Q: The target is bis(5'-nucleosyl)-tetraphosphatase [asymmetrical] from the Patescibacteria group: MPVKKAAGIVVFHRGPGNKIEYLLLKHNQRYWNFPKGGIEKGEREVEAAKREVFEEAGIKDIDIKNGFREREKYFYKASRKYSEEFLDGKIVVKLVVFFLGEAKTKDVKISHEHEGYEWLDFKGSFERFGRNRFHNKSQAILKKADDFIFHRKRAVI

The starting minibinder is: QIFEEEDGDGEEFPNEELLAALMSRRDLSEENKEKAVSLFKDFDDFDDEELAIFAQKIQKILQ

Predicted structure:
């Protein structure tokens, strides 16, 4: 059973009055996600994450927050369309590593792979992820990011 | 809200569904089913190295 690694960034913007907004990307009208993608050979996780944010959203200057590195793990059955023999119809373990990063502006240049983007506060982002299949994974990462930004302990959920 | 196509990757499964599917297989021995349960016990806590070992062990059970 193959293990596939990806890296991404929970990208946020800090506005007036300490208003925090998160960047969400729309994928094929099916779901919203954080910027992420596959790690290339010889690439470190943070390098991959920054590259994917630039490729998908056109943001170069991201202040990576030290001490935030969160993982999600799940299984998926690979589409035959995207794999010749190795991933076609097979179950894959996917590991995604998320960093946390501050964007200085909200200027986005969406890639052709995405249908759109939005900047949403915590509540808006949480509700938007609630529309996804398996949305609990993105909601969990979002909640960890928001608590980290506000220095909250996870004693109460 | 069933979706037909994931963006580039196929259909996602939570770990509970995979374990349930393994336990339902008639071609797996009771020994291999017990190994599968044991392997999933700490799944949420695995690091990268532990996850790679897990994937190899599950692959052997599926063969």
């Amino acid at each position: 059973m193959p293990v596939k690694k990806a890296a991404g960034i929970v990208v946020f913007h800090r506005g007036p009055g300490n208003k925090i907004e998160y960047l969400l990307l729309k994928h094929n009208q099916r779901y919203w996600n954080f910027p992420k993608g596959g790690i290339e050979k010889g690439e470190r996780e943070v390098e991959a994450a920054k590259r994917e944010v630039f490729e998908e959203a056109g943001i170069k200057d991201i202040d990576i927050k030290n001490g935030f590195r969160e993982r999600e793990k799940y299984f998926y059955k690979a589409s035959r369309k995207y794999s010749e023999e190795f991933l076609d119809g097979k179950i894959v373990v996917k590991l995604v590593v998320f960093f946390l990063g501050e964007a200085k502006t909200k200027d986005v240049k969406i890639s052709h792979e995405h249908e759109g983007y939005e900047w949403l506060d915590f509540k808006g982002s949480f509700e938007r992820f609630g529309r996804n299949r398996f949305h609990n994974k993105s909601q969990a990462i979002l909640k960890k990011a928001d608590d980290f930004i506000f220095h909250r302990k996870r004693a109460v959920i | 809200q069933i979706f037909e196509e994931e963006d580039g990757d196929g259909e996602e499964f939570p770990n509970e569904e995979l374990l349930a599917a393994l336990m339902s297989r008639r071609d797996l021995s009771e020994e291999n089913k017990e190994k599968a349960v044991s392997l999933f016990k700490d799944f949420d806590d695995f690091d990268d190295e532990e996850l790679a070992i897990f994937a190899q062990k599950i692959q052997k059970i599926l063969q």

A: All structures and outcomes here come from computed models of the interface, not from measurement.

Q: What does D7E/F46Y do to the binder?

A: Predicted affinity is higher, and this becomes the current lead. The starting design has no reliable placement; now Glu7, in helix 1, rests on target Tyr31, and loop residue Tyr46 makes backbone hydrogen bonds with target Arg71 and Lys73. Neither substitution can be credited alone.

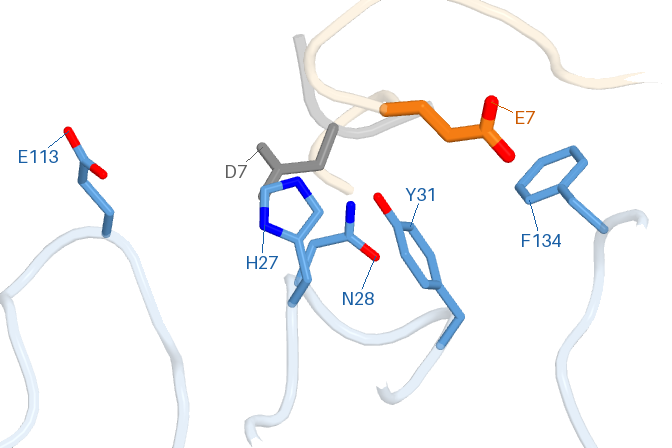
D7E, with the old side chain gray, the new one orange, and target residues including His27, Asn28 and Tyr31 blue. Only one of the repeated predictions is pictured each time, with dashes for its possible hydrogen bonds; the text follows the consensus of the predictions, so the two can differ.

Q: And F40L, in helix 3?

A: The modelled interface deteriorates, so Phe40 stays. Its ring lies against target Phe75, whereas with leucine the binder's position becomes uncertain. Aromatic contact may matter in this arrangement.

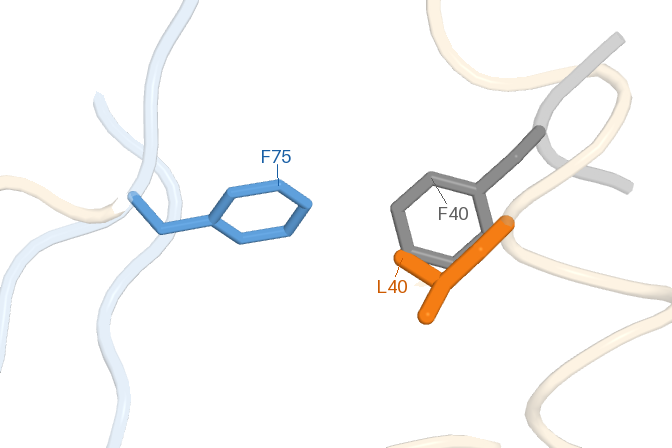
F40L beside target Phe75.

Q: How does E5Y fare, in helix 1?

A: It raises predicted affinity and takes over as the current lead. Glu5 only grazes target Tyr82, while tyrosine packs against it and Ala78, plausibly burying more surface. The binder shifts: Glu7 forms a salt bridge with target Lys94, and Asp48 and Leu51 reach target Lys5 and Val3. Binder Glu11 and Phe13 lose contacts with target Lys77, and Phe40 leaves Phe75.

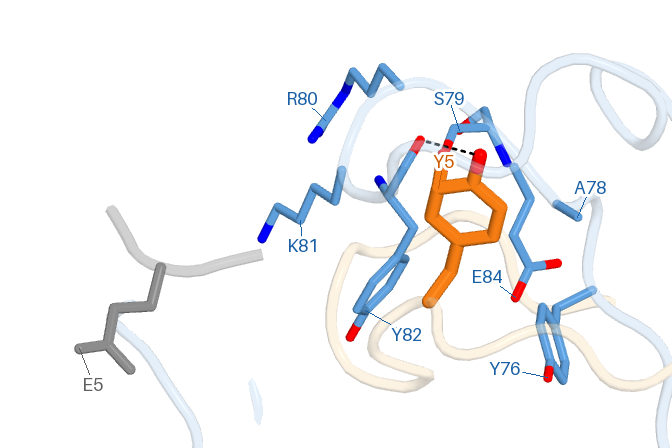
E5Y near target Ala78 and Tyr82, with the old binder overlaid on the new pose.

Q: What about the loop substitution E11D?

A: Predicted affinity is much lower. Glu11 only brushes target Phe75, Tyr76, Lys77 and Arg133, yet the shorter aspartate leaves no dependable pose. Such light contacts don't explain the loss.

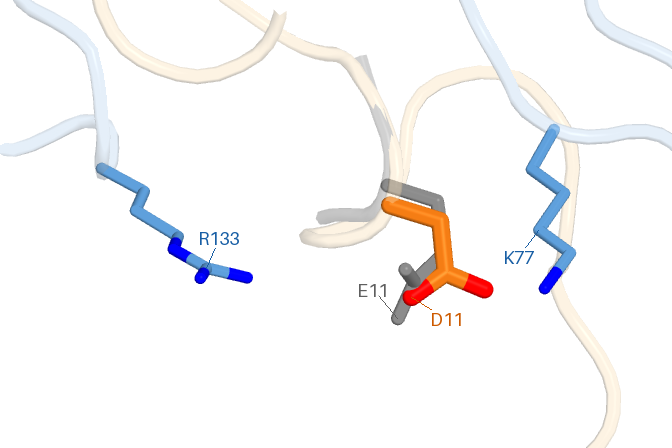
E11D with target Lys77 and Arg133.

Q: What happens with D44W, in helix 3?

A: The modelled interface deteriorates sharply. Asp44 has a backbone hydrogen bond with target Lys73, and with tryptophan no convincing complex forms. A bulky, uncharged ring may suit this lysine-flanked spot poorly.

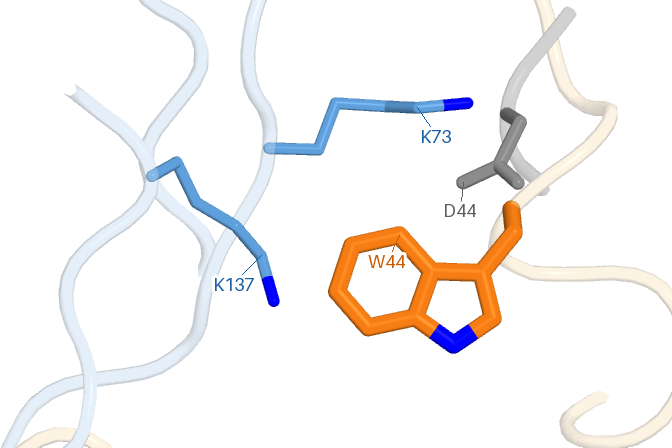
D44W near target Lys73 and Lys137.

Q: How does E7D/F43Y compare?

A: Predicted affinity falls steeply, and the binder has no clear placement. In the current lead, Glu7 packs on target Tyr74 and pairs with Lys94, while Phe43 in helix 3 lies against target Lys73, Phe75 and Val93. A shorter acid might not reach, or a hydroxyl might disturb the packing.

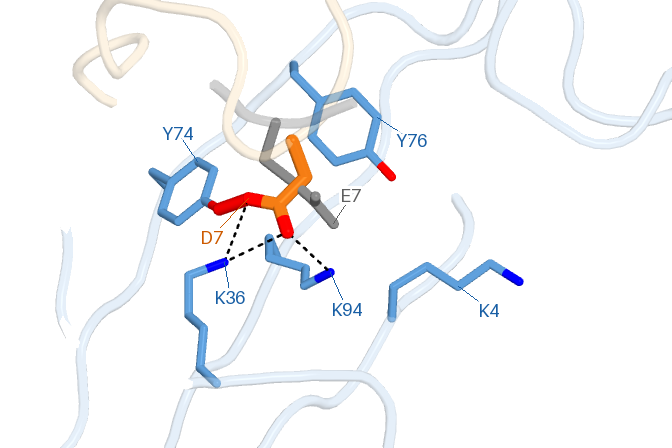
E7D with target Lys36, Tyr74 and Lys94.

Q: And F13Y, in the loop after helix 1?

A: Predicted affinity is far lower. Phe13 hydrogen-bonds backbone to backbone with target Phe75 and packs against Phe75, Tyr76 and Ile91. Tyrosine leaves the pose unresolved, suggesting little tolerance for an added hydroxyl.

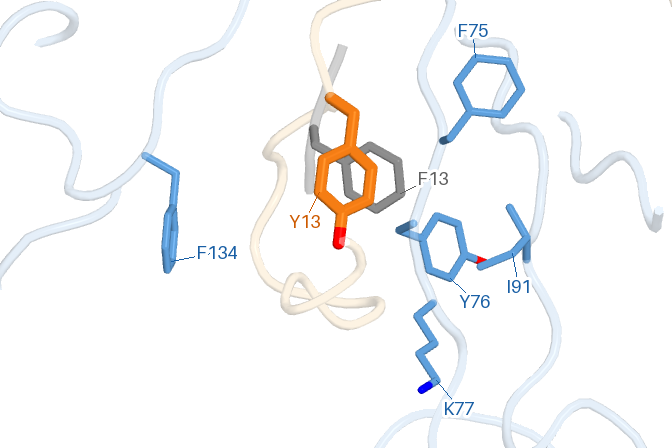
F13Y among target Phe75, Tyr76 and Ile91.

Q: What does G8E do in helix 1?

A: It lowers predicted affinity. Gly8 makes a backbone hydrogen bond with target Asn28, whereas glutamate finds no lasting partner. Binder Glu11, Leu18 and Phe40 gain contacts, but Asp48 and Leu51 lose theirs with target Lys5 and Val3, which may be the greater cost.

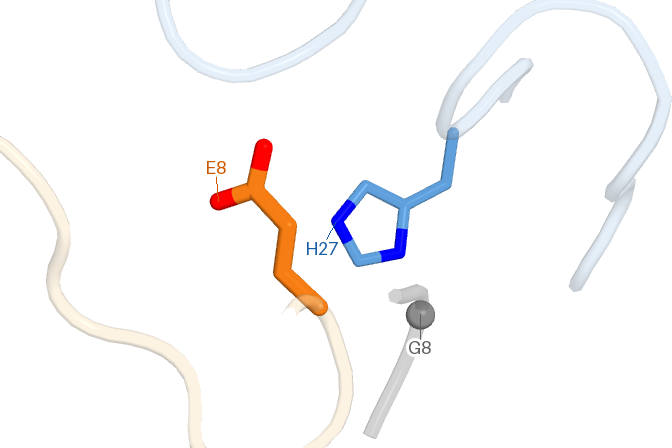
G8E near target His27, with the old binder overlaid on the new pose.

Q: How about F13R/A55E?

A: The modelled interface deteriorates severely, with no trustworthy pose. Charges replace both the Phe13 ring and Ala55, which in helix 4 touches target Met1. Either could disrupt nonpolar packing.

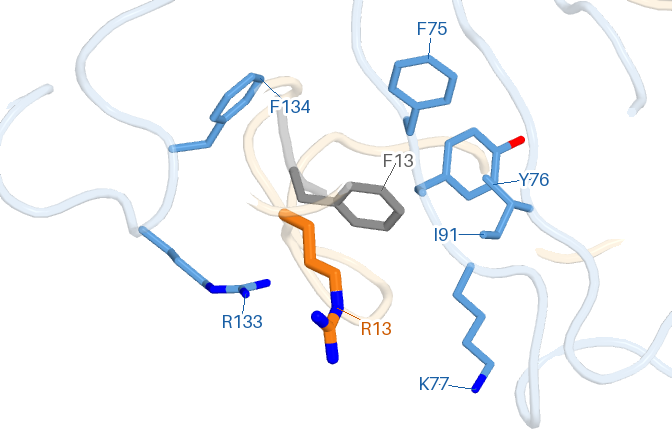
F13R near target Phe75, Tyr76 and Ile91, with the variant overlaid on the earlier pose.

Q: And Q59L, in helix 4?

A: Predicted affinity drops a long way. Gln59 hydrogen-bonds to the backbone of target Met1. Leucine's side chain cannot, which may be why the placement becomes unreliable.

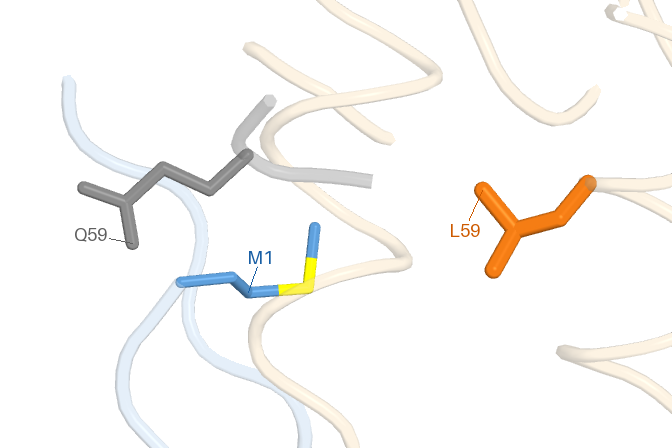
Q59L beside target Met1, with the variant overlaid on the earlier pose.

Q: What comes of D9N/E12V?

A: The modelled interface improves, making this the current lead. Asp9 in helix 1 skims target Asn28 and Arg30; asparagine skims Tyr82 instead. In the loop, Val12 gives up glutamate's hydrogen bond to target Tyr31 but still packs on Tyr74 and Phe134. The pose shifts, and binder Asp44 pairs with target Lys137. Shedding charge beside aromatic rings may help, though the two effects can't be separated.

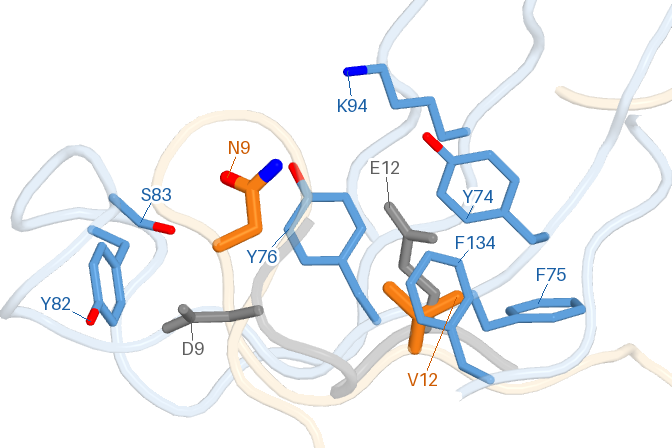
D9N/E12V with target Tyr74, Tyr82 and Phe134.

Q: What about N9M/I58M?

A: Predicted affinity is much lower. Met9 packs on target Tyr31 instead of brushing Tyr82, and Met58 in helix 4 touches target Met1 as isoleucine does. The binder moves, bringing Leu51 onto target Leu95 and breaking Asp44's salt bridge with Lys137. These changes don't clearly account for so large a drop.

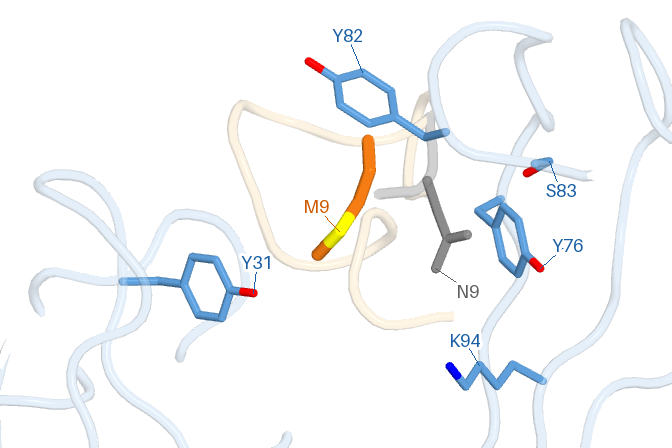
N9M near target Tyr31 and Tyr82.

Q: And F54M/Q59Y, both in helix 4?

A: The modelled interface deteriorates badly, leaving no credible pose. This removes both Phe54's ring from target Phe75 and the Gln59 amide that bonds to target Met1. Given Q59L, losing glutamine might be enough.

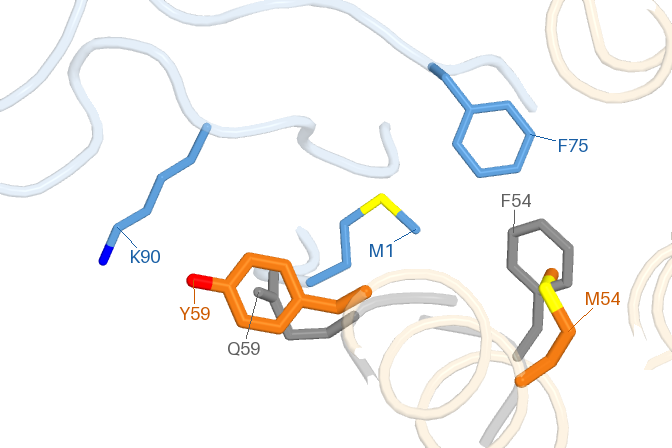
F54M/Q59Y with target Met1 and Phe75.

Q: How does D48E fare, in the same helix?

A: Predicted affinity rises, and it becomes the current lead. Both acids pack against target Lys5 and form a salt bridge with it, close to the like-charged target Glu45. The pose shifts, and binder Asp44 parts from target Lys137. Extra length may ease the pairing with Lys5, but the contacts show no clear cause.

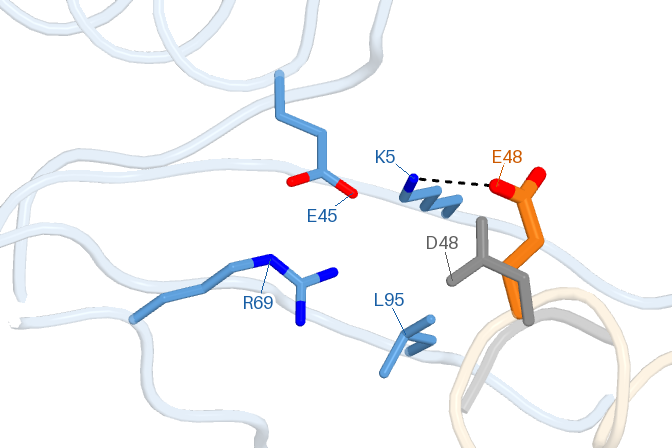
D48E near target Lys5 and Glu45.

Q: What does E6I/F13Y give?

A: Far lower predicted affinity, and an uncertain pose. Glu6 in helix 1 packs on target Tyr76 and Tyr82 and hydrogen-bonds to Ser83, a bond isoleucine's side chain cannot make. F13Y is already damaging alone, so isoleucine's effect is unknown.

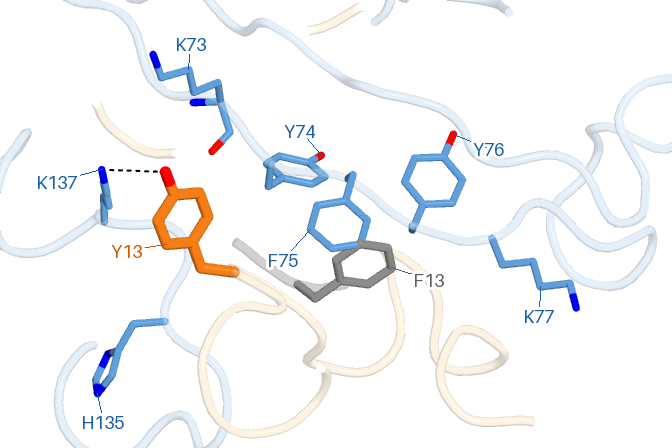
F13Y with target Tyr74, Phe75 and Tyr76.

Q: And F13L?

A: The modelled interface deteriorates greatly. Leucine keeps the backbone bond and touches the same target Phe75, Tyr76 and Ile91. Binder Asn9 trades target Tyr82 for Tyr76, and Phe40 and Glu48 gain packing, but Glu7 loses its salt bridge with target Lys94 and Asp45 its backbone bond with target Arg71. Phenylalanine's exact shape may keep the wider interface aligned.

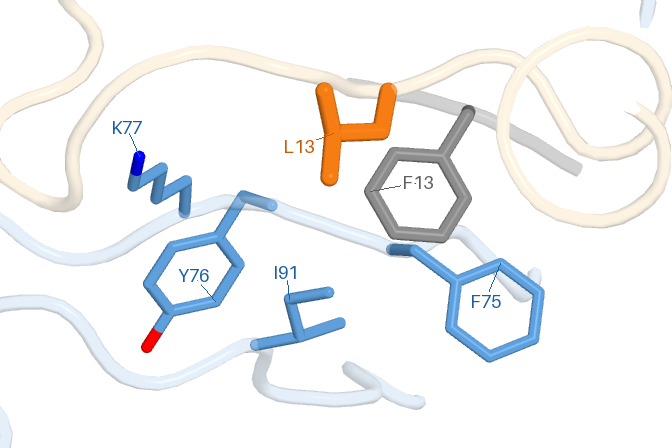
F13L among target Phe75, Tyr76 and Ile91.

Q: What about A52V, in helix 4?

A: Predicted affinity is essentially unchanged, so Ala52 stays. Valine packs against target Val3, which alanine only grazes, without evident benefit.

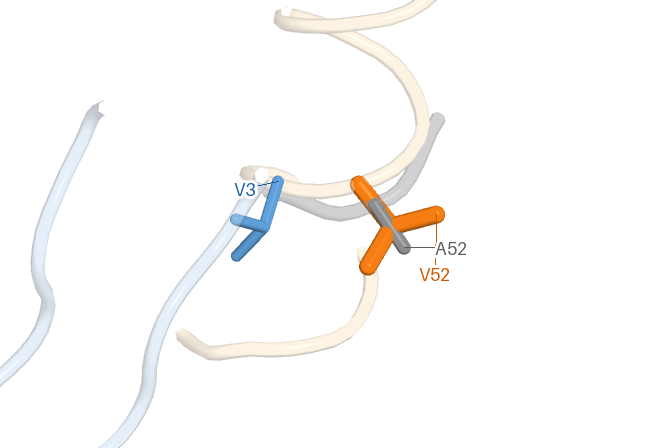
A52V beside target Val3.

Q: And G8V?

A: The modelled interface holds about level, and Gly8 is kept. Glycine now just skims target Tyr31; valine packs on it and His27, and binder Phe3 reaches target Leu87. More contact need not mean a better design.

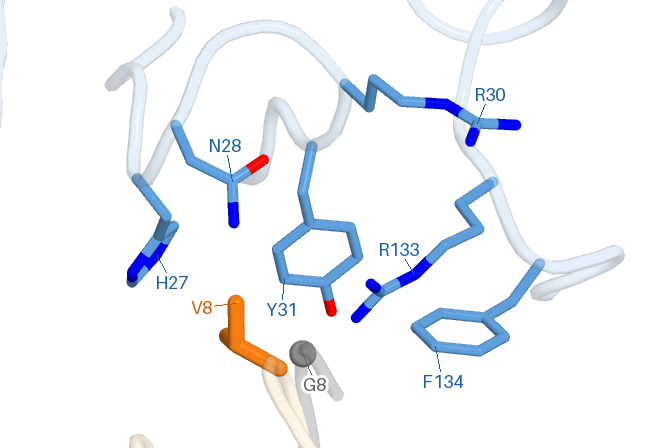
G8V near target His27 and Tyr31.

Q: What does N15A do in helix 2?

A: Predicted affinity is higher, so this becomes the current lead. Asn15 presses on target Phe75, while alanine hardly reaches it. Removing a polar amide from beside the ring may help, as may alanine's preference for helices.

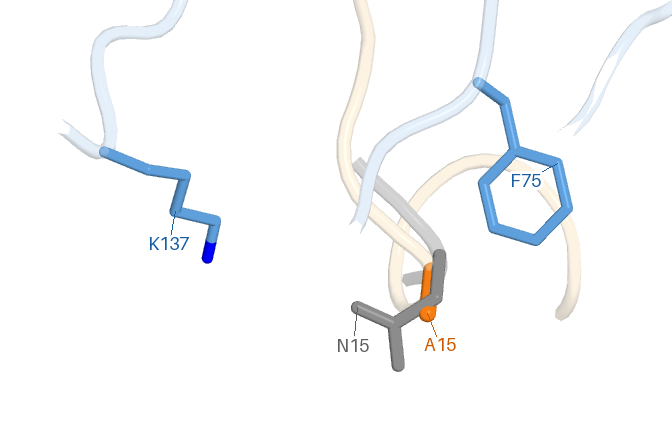
N15A with target Phe75 and Lys137.

Q: Which design is best overall?

A: That one, carrying E5Y/D7E/D9N/E12V/N15A/F46Y/D48E. Its interface is confidently modelled, with predicted affinity far above the start: QIFEYEEGNGEVFPAEELLAALMSRRDLSEENKEKAVSLFKDFDDYDEEELAIFAQKIQKILQ

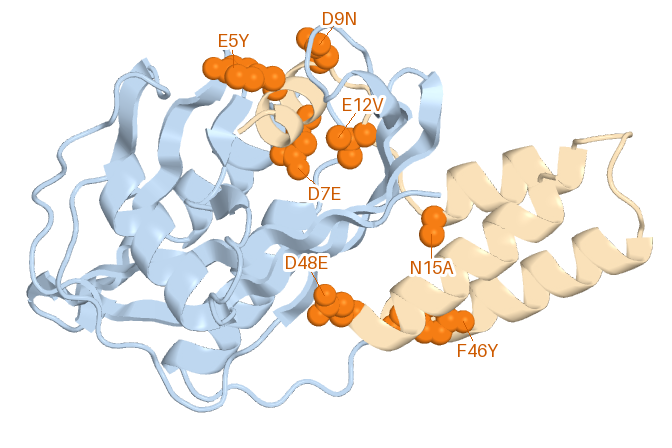
The final complex, with the target pale blue, the binder pale orange and side chains that differ from the start as orange spheres.

Q: What does this target want from a binder?

A: The predictions favor nonpolar packing around target Phe75, supplied by binder Phe13, Leu18, Phe43 and Phe54, with a small Ala15 nearby. Backbone hydrogen bonds join Phe13 to Phe75, and binder residues 43 to 46 to target Arg71 and Lys73. Binder Tyr5 and Asn9 meet target Tyr82, Glu6 meets Tyr76, and Val12 meets Tyr74.

They also favor acids facing the target's basic residues: Glu7 at Lys36 and Lys94, Asp47 at Arg69 and Arg71, and Glu48 at Lys5. In helix 4, Leu51 covers target Val3 and Val93, while Ala55, Ile58 and the Gln59 amide hold target Met1.

The models argue against replacing Phe13, even with tyrosine or leucine, and against losing Gln59, shortening Glu11, or placing tryptophan at 44, leucine at 40 or glutamate at 8. Valine at 8 or 52 adds contact without predicted gain.